Side-chain recognition in a minibinder against a folate-pathway pyrophosphokinase

An arginine projected from a helix of the target, and the starting binder met it with both backbone hydrogen bonds and a salt bridge. The target was 2-amino-4-hydroxy-6-hydroxymethyldihydropteridine pyrophosphokinase from Oceanospirillaceae, and the binder was a 92-residue helical protein. All structures and binding outcomes here came from computation, and none was measured.

Target sequence: MYHYLSIGSNIDPEVNIAKCIERLLTHFNIVHLFPCTYTAPEKINSDHIFLNTLMIIKSDLGAAELKRLFCQIEESLGRDRSDKDRSRKDRTCDIDLIFSDENCHPDYFRRCNETYLRQVLSHTSEKAEVCIFGSKFSDRPASVYFEGAAGDKAVIEYKADTF

Starting binder: GLEELREAKEDVVEAGREAAGRDPSPEGAEALRILDALDATPASDDPEDIRRSRELLRALTRYILTSVEDEDVVSEVMQKIFAHADALDEVA

Co-folded model of the target and the binder:
Amino acid sequence: MYHYLSIGSNIDPEVNIAKCIERLLTHFNIVHLFPCTYTAPEKINSDHIFLNTLMIIKSDLGAAELKRLFCQIEESLGRDRSDKDRSRKDRTCDIDLIFSDENCHPDYFRRCNETYLRQVLSHTSEKAEVCIFGSKFSDRPASVYFEGAAGDKAVIEYKADTF
Amino acid sequence: GLEELREAKEDVVEAGREAAGRDPSPEGAEALRILDALDATPASDDPEDIRRSRELLRALTRYILTSVEDEDVVSEVMQKIFAHADALDEVA
């Protein structure tokens, strides 16, 4: 089963979004990753910069087990849920499962009408460069592999076509 | 370093055994075998030991996420899994 994720951060977002991607990559060995994109804050009482990305993973874990994993990753990066006045806005990492499907098609993110998703998919939206296990990732969708002990770097395979 | 890696391994093995030892199911028994294999894998910078440790941590993660109902136990063991993975990344 393929799982279609969104990931966001507005606390040190270039560092924390990269750490979030790294933790996901160690559990799944390969991810299909979209450019990290500066997005406009909506419904947020925050003057922090927001980054978003999209990811596709393959797993036979169910949605409940995946949500447990995502909550544990978020806690490991210091997600603060105790401040009611700020709780929905300031995130070191926020991982959401959007939907699941039998097939891996990057175009399936277009099923969703959310503004931040369209911004991530847009070539005209400003992209951040991030480092994932020492490898630079920037402006095109890629398959990202964790090589592990053979090197300190992730392998980034950019796709021939962009969305 | 290697001392932190050894300590992180000991911590996850101890917490994992406490969680899996309460579980009489076949899944709990398999988790105990995974923990025995992890304990037996050297805390070293050898690429094969690192690769093996990562495989065993993924298998343990699957058990914790699918078979442990107590969320406090899930959180404790998962945070130790992350700490051990971070120590592996440091020496890799």

That arginine, the target's Arg68, lay against the end of binder helix 3, the following loop and the start of helix 4. Each trial was built on the best design so far and compared with it. Every edited residue belonged to the binder.

Trial 1. Phenylalanine in place of Arg54, aspartate in place of Glu69 and tyrosine in place of Glu71 were together predicted to be highly detrimental to binding. Arg54 had rested on the target's Phe146, while the Glu69 backbone and the Glu71 carboxylate had held its Arg68. No reliable pose emerged. Losing the salt bridge was a plausible cause, but the edits could not be separated.

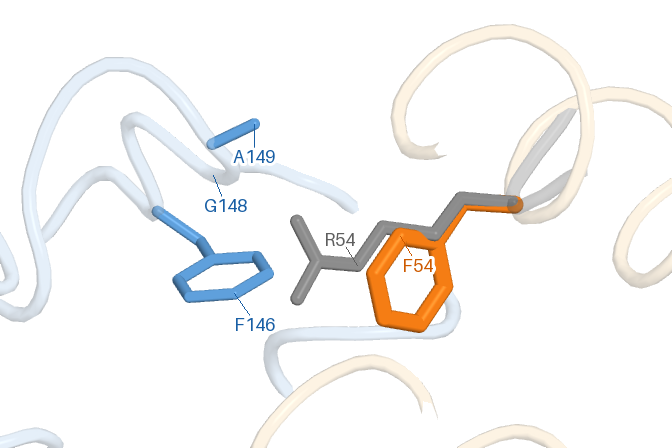
Phenylalanine in place of Arg54, overlaid on the earlier pose near target Phe146, with the old side chain gray, the new one orange and target residues blue. Each close-up shows one of several predicted models, with close polar atoms joined by dashes; only those that persist from model to model count as bonds in the text.

Trial 2. For phenylalanine in place of Leu65, the model returned severely impaired binding. The leucine, on helix 3, had packed against the target's Arg68 and Leu69 and hydrogen-bonded to Arg68 through its backbone. The variant could not be placed with confidence, suggesting that a rigid ring fitted poorly where the branched chain had sat.

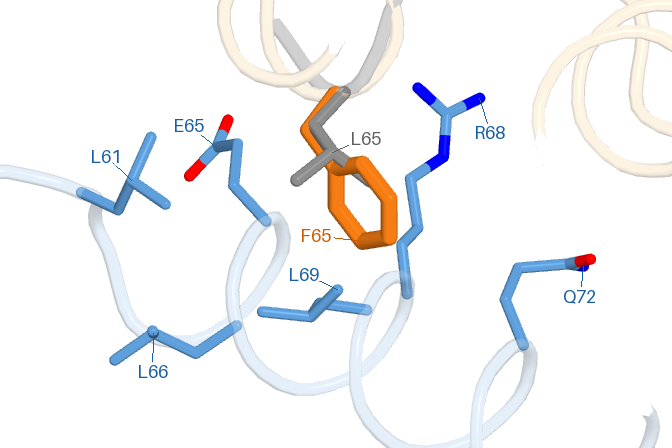
Phenylalanine in place of Leu65, overlaid on the earlier pose near target Glu65, Arg68 and Leu69.

Trial 3. Isoleucine in place of Arg54, tyrosine in place of Glu71 and methionine in place of Phe82 seemed, in the prediction, to hurt binding badly. The edits altered the contact with the target's Phe146, removed the charge facing its Arg68 and took away a ring that had lain against its Arg23, Gln72, Ile73 and Ser76. With no dependable pose, the loss could not be apportioned.

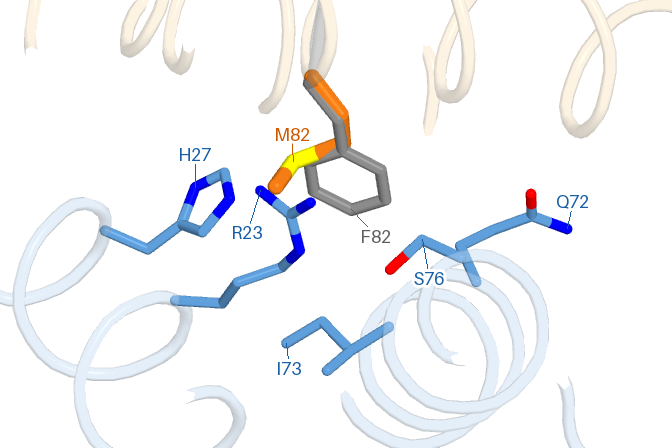
Methionine in place of Phe82, overlaid on the earlier pose near target Arg23, Gln72, Ile73 and Ser76.

Trial 4. The binder bearing phenylalanine in place of both Arg62 and Leu65, and histidine in place of Phe82, was predicted to fall far short of the best design so far. Its pose was uncertain. Arg62 had formed a salt bridge with the target's Asp60, which phenylalanine could not do, and histidine offered a more polar ring at position 82. The Leu65 edit had already been costly alone, so little was learned about the others.

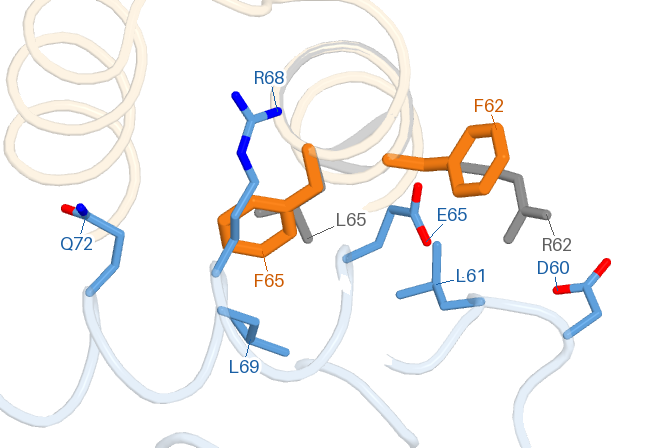
Phenylalanine in place of Leu65 and Arg62, overlaid on the earlier pose near target Asp60, Arg68 and Leu69.

Trial 5. Applied to the starting binder, isoleucine in place of Thr61 was predicted to be strongly detrimental. Both side chains packed from helix 3 against the target's His27, and the binder's Arg58 gained a hydrogen bond to the backbone of target Thr26. These contacts did not explain the decline.

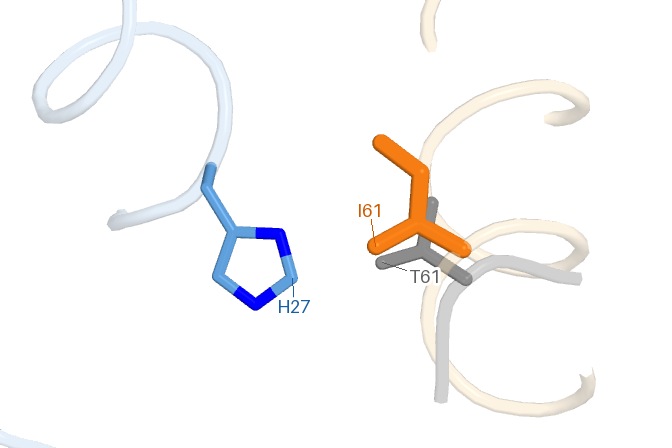
Isoleucine in place of Thr61, beside target His27.

Trial 6. With tryptophan in place of Phe82, modelled binding was greatly impaired. The larger ring on helix 4 reached the target's His27 and Leu69 but left its Gln72, and the binder's Arg51 gained a contact with target Ala149. Meanwhile the binder's Gln79 lost its hydrogen bonds to target Gln72 and its packing on Ser76. The added bulk probably cost a neighbouring polar interaction worth more than the new surface.

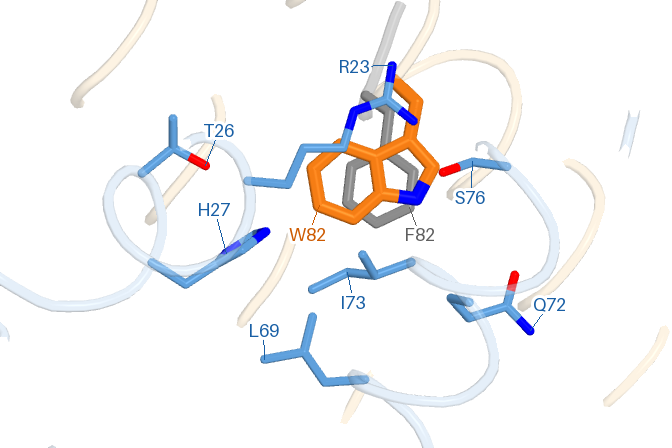
Tryptophan in place of Phe82, among target Arg23, His27, Leu69, Gln72, Ile73 and Ser76.

Trial 7. Tyrosine in place of Arg58 appeared neutral for predicted binding. The arginine, on helix 3, had packed on the target's His27 and hydrogen-bonded to its Asn29. Tyrosine only grazed His27, while the binder's Val74 gained packing on target Arg68. Either the arginine's contacts were dispensable or that gain offset them. The edit was not kept.

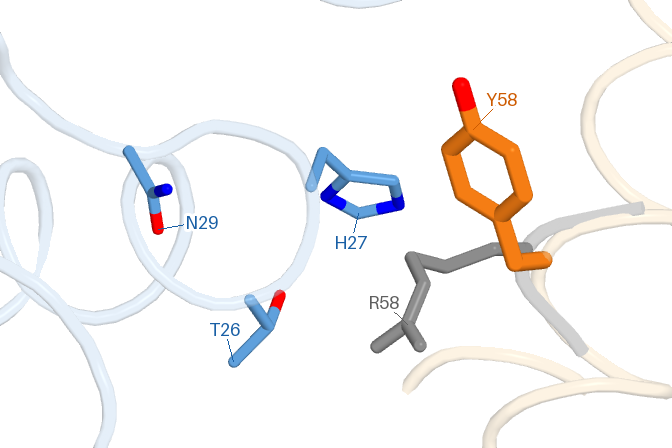
Tyrosine in place of Arg58, near target Thr26, His27 and Asn29.

Trial 8. The binder bearing arginine in place of Thr61, valine in place of Ser75 and threonine in place of Met78 performed far below the best design so far in the model, with no trustworthy pose. The original residues had, respectively, packed on the target's His27, hydrogen-bonded to its Glu75 and packed on its Gln72. Crowding, a lost hydroxyl and a shortened side chain could each have contributed.

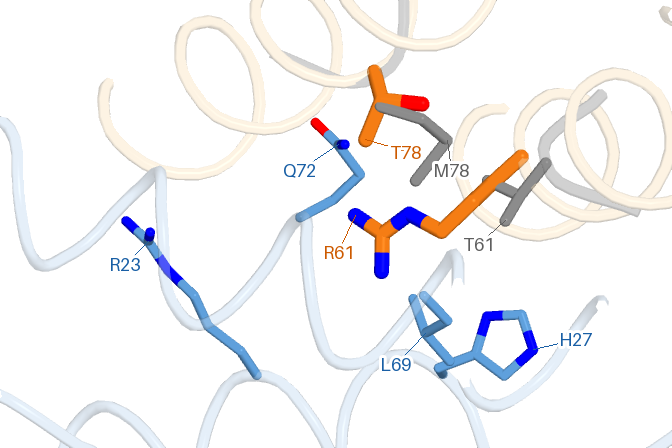
Arginine in place of Thr61 and threonine in place of Met78, near target His27, Leu69 and Gln72.

Trial 9. Asparagine in place of Met78 was predicted to be very unfavorable for binding. It still touched the target's Gln72 from helix 4, so no lost contact accounted for the result. A short, polar amide may have covered this surface less well than methionine's long, nonpolar chain.

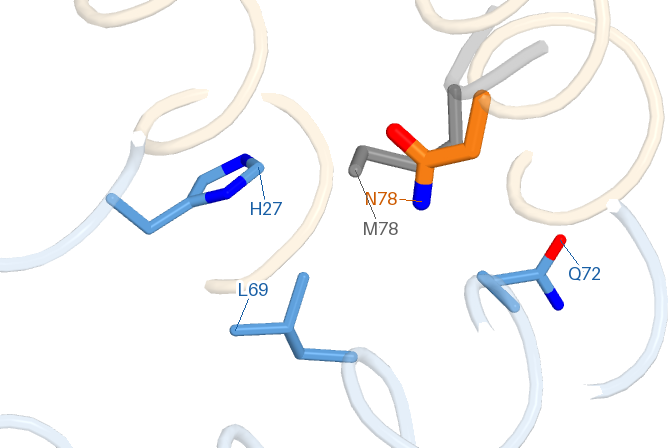
Asparagine in place of Met78, near target His27, Leu69 and Gln72.

Trial 10. For asparagine in place of Ser67, the model returned improved binding. Neither residue, at the end of helix 3, made steady contact with the target. Elsewhere, the binder's Arg58 gained a hydrogen bond to the backbone of target Thr26, its Leu65 packed on target Glu65, and its Ser75 hydrogen-bonded to target Gln72. The effect was presumably indirect, perhaps through the shape of the adjoining loop. This variant became the best design so far.

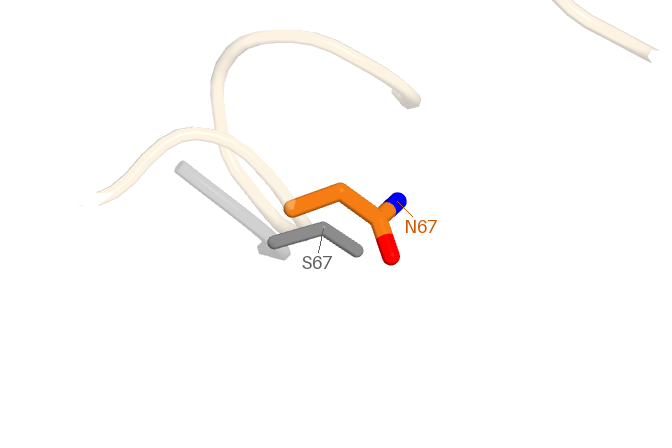
Asparagine in place of Ser67, with no target residue close enough to be drawn.

Trial 11. Arginine in place of Ile50 looked very harmful to predicted binding. The isoleucine, early in helix 3, had packed on the target's Asp152. Despite its complementary charge, arginine found no steady partner, and the pose shifted. The binder's Arg54 lost its hydrogen bond to the Asp152 backbone, and the new contacts of its Leu65 and Ser75 disappeared. Compact packing apparently mattered more here than opposite charge.

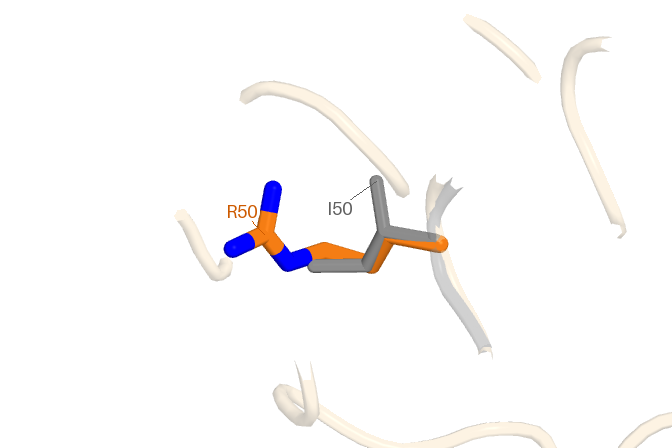
Arginine in place of Ile50, with the old binder overlaid on the new pose and no target residue close enough to be drawn.

Trial 12. The binder bearing lysine in place of Arg54, serine in place of Val74 and leucine in place of Ala92 was computed to bind far less well than the best design so far. Arg54 had packed on the target's Phe146 and Asp152 and hydrogen-bonded to the latter's backbone, whereas lysine held no steady contact. Ser74 still brushed target Arg68 but no longer Gln72, and Leu92 kept the packing on Asp152. Losing the flat guanidinium group was the likeliest cause, though it was not tested alone.

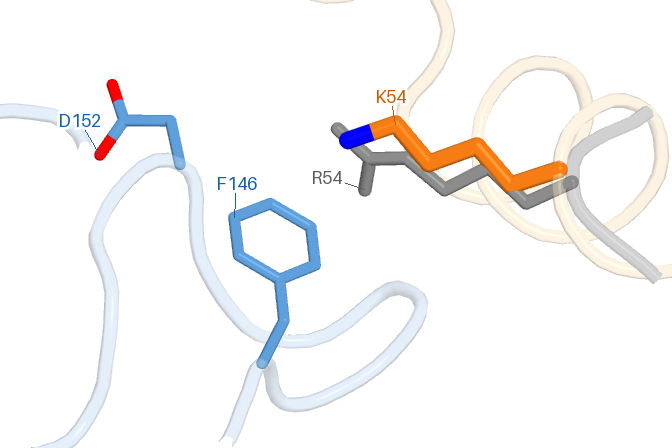
Lysine in place of Arg54, near target Phe146 and Asp152.

Trial 13. Glutamate in place of Pro47, asparagine in place of Arg51 and glycine in place of Ala92 were jointly predicted to be highly detrimental. Pro47 and Arg51 had lightly touched the target loop around Gly151, and Ala92 had packed on its Asp152. None of the replacements held a contact, and the pose moved. The binder's Arg54 and Arg58 lost hydrogen bonds to the target backbone, and its Arg62 left target Leu61. Light peripheral contacts may collectively have helped position the binder.

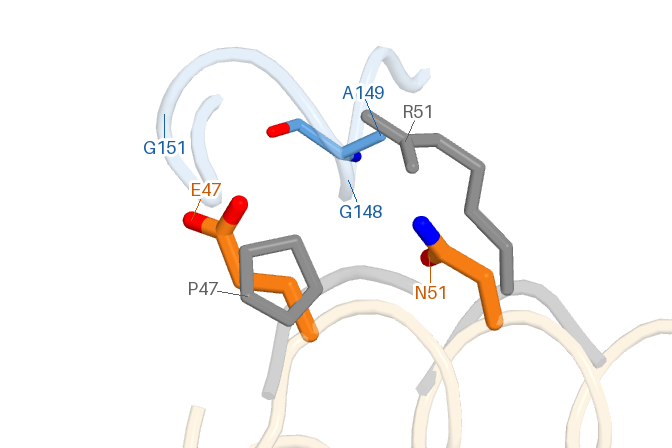
Asparagine in place of Arg51 and glutamate in place of Pro47, near target Gly148, Ala149 and Gly151.

Trial 14. With alanine in place of Leu65, arginine in place of Ala85 and glutamate in place of Ala92, the model gave sharply impaired binding and no convincing pose. Alanine lacked the reach of leucine across the target's Glu65, Arg68 and Leu69. Arg85 added bulk where alanine had just met target Thr26, and Glu92 brought a like charge toward target Asp152. Any of these might have been responsible.

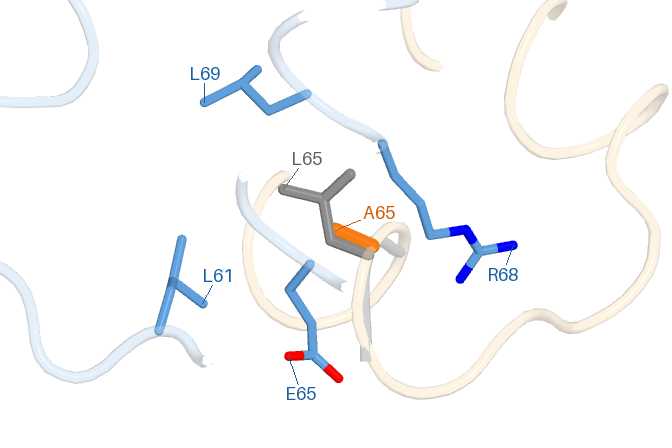
Alanine in place of Leu65, overlaid on the earlier pose near target Glu65, Arg68 and Leu69.

Trial 15. Arginine in place of Thr66, tyrosine in place of Val74 and tryptophan in place of Asp86 seemed to damage predicted binding severely. Thr66 had skimmed the target's Leu61 and Glu65, Val74 had skimmed its Arg68 and Gln72, and Asp86 had formed a salt bridge with its Arg23. No pose was well supported. Larger side chains and the lost charge pair were both possible causes.

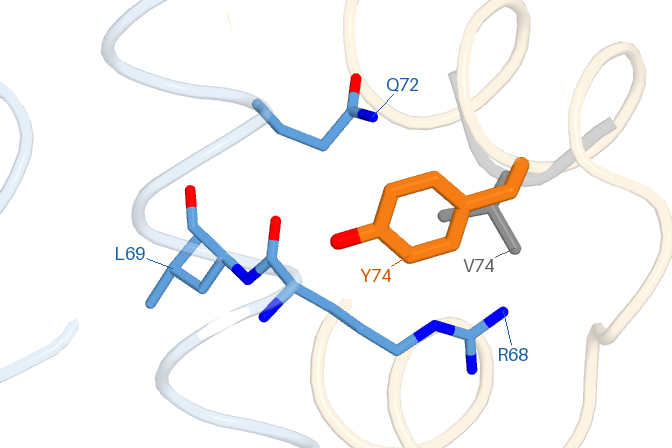
Tyrosine in place of Val74, overlaid on the earlier pose near target Arg68, Leu69 and Gln72.

Trial 16. The binder bearing asparagine in place of Thr61 was predicted to trail the best design so far by a wide margin. Asparagine kept the packing on the target's His27 and added a hydrogen bond to it. The binder's Arg58 and Glu69 also gained hydrogen bonds, to target Asn29 and Arg68 respectively, while its Arg54 lost the bond to the Asp152 backbone. The contacts did not clearly explain so large a decline, although an amide can be costly to strip of water.

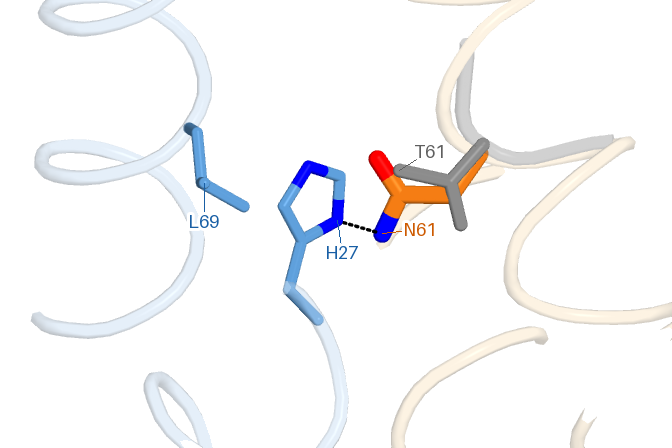
Asparagine in place of Thr61, near target His27 and Leu69.

Trial 17. Glutamate in place of Arg22, isoleucine in place of Thr61 and phenylalanine in place of His84 were together predicted to benefit binding. Binder positions 22, on helix 1, and 84, on helix 4, made no steady target contact before or after. Ile61 packed on the target's Thr26 as well as His27. The binder's Arg58 exchanged its bond to the Thr26 backbone for hydrogen bonds with target His27 and Asn29, and its Ser75 lost the bond to target Gln72. Isoleucine alone had fared poorly in trial 5, before Asn67 was present, so its value seemed to depend on context and no single edit could be credited. All three were carried forward.

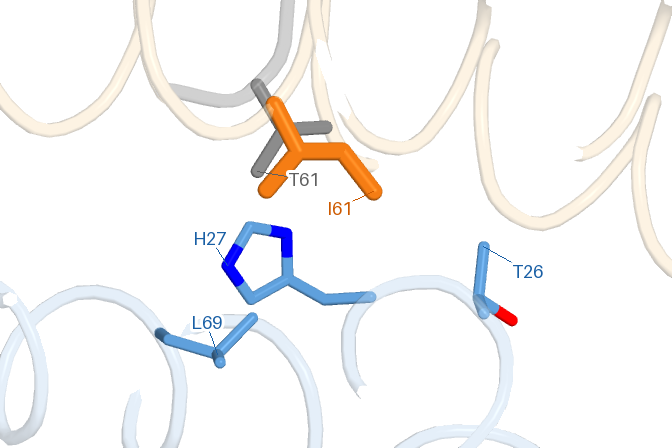
Isoleucine in place of Thr61, near target Thr26, His27 and Leu69.

Trial 18. For asparagine in place of Met78, histidine in place of Ala85 and phenylalanine in place of Asp86, the model returned heavily impaired binding and no secure pose. Met78 had packed on the target's Gln72 and Ala85 on its Thr26, while Asp86 had formed salt bridges with its Lys19 and Arg23. Removing that charge probably hurt, but Asn78 had already been damaging alone.

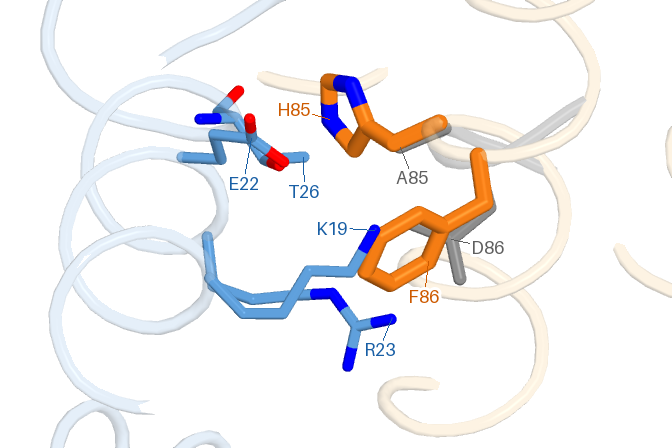
Phenylalanine in place of Asp86 and histidine in place of Ala85, overlaid on the earlier pose near target Lys19, Arg23 and Thr26.

The best design overall came from trial 17 and differed from the start by Glu22, Ile61, Asn67 and Phe84. It was predicted to bind far better than the starting binder, with a confidently modelled interface.

Final binder: GLEELREAKEDVVEAGREAAGEDPSPEGAEALRILDALDATPASDDPEDIRRSRELLRALIRYILTNVEDEDVVSEVMQKIFAFADALDEVA

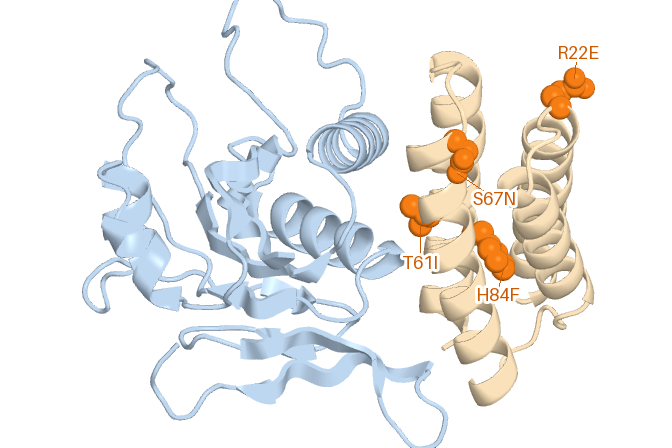
The final complex, with the target pale blue, the binder pale orange and the side chains that differed from the start shown as orange spheres.

The predictions favored a binder that surrounded the target's Arg68 with leucine at position 65, backbone hydrogen bonds from positions 65 and 68, and a carboxylate at 71. Along the same target helix, they favored methionine at binder position 78 and phenylalanine at 82, with room for Gln79 to bond to target Gln72. Near the target's Phe146 and Asp152, the preferred binder residues were isoleucine at 50 and arginine at 54. The binder's Asp86 faced target Lys19 and Arg23, and its Arg62 faced target Asp60, although the charged residues at 54, 62, 71 and 86 were never edited alone. Beside target His27, binder position 58 tolerated tyrosine, and isoleucine at 61 was favored only alongside other edits.

The predictions disfavored phenylalanine at binder position 65, tryptophan at 82, asparagine at 61 or 78, and arginine at 50. A larger ring, an extra hydrogen bond or a complementary charge did not ensure better modelled binding. Both gains kept the central packing and salt bridges and included edits at positions with no steady target contact.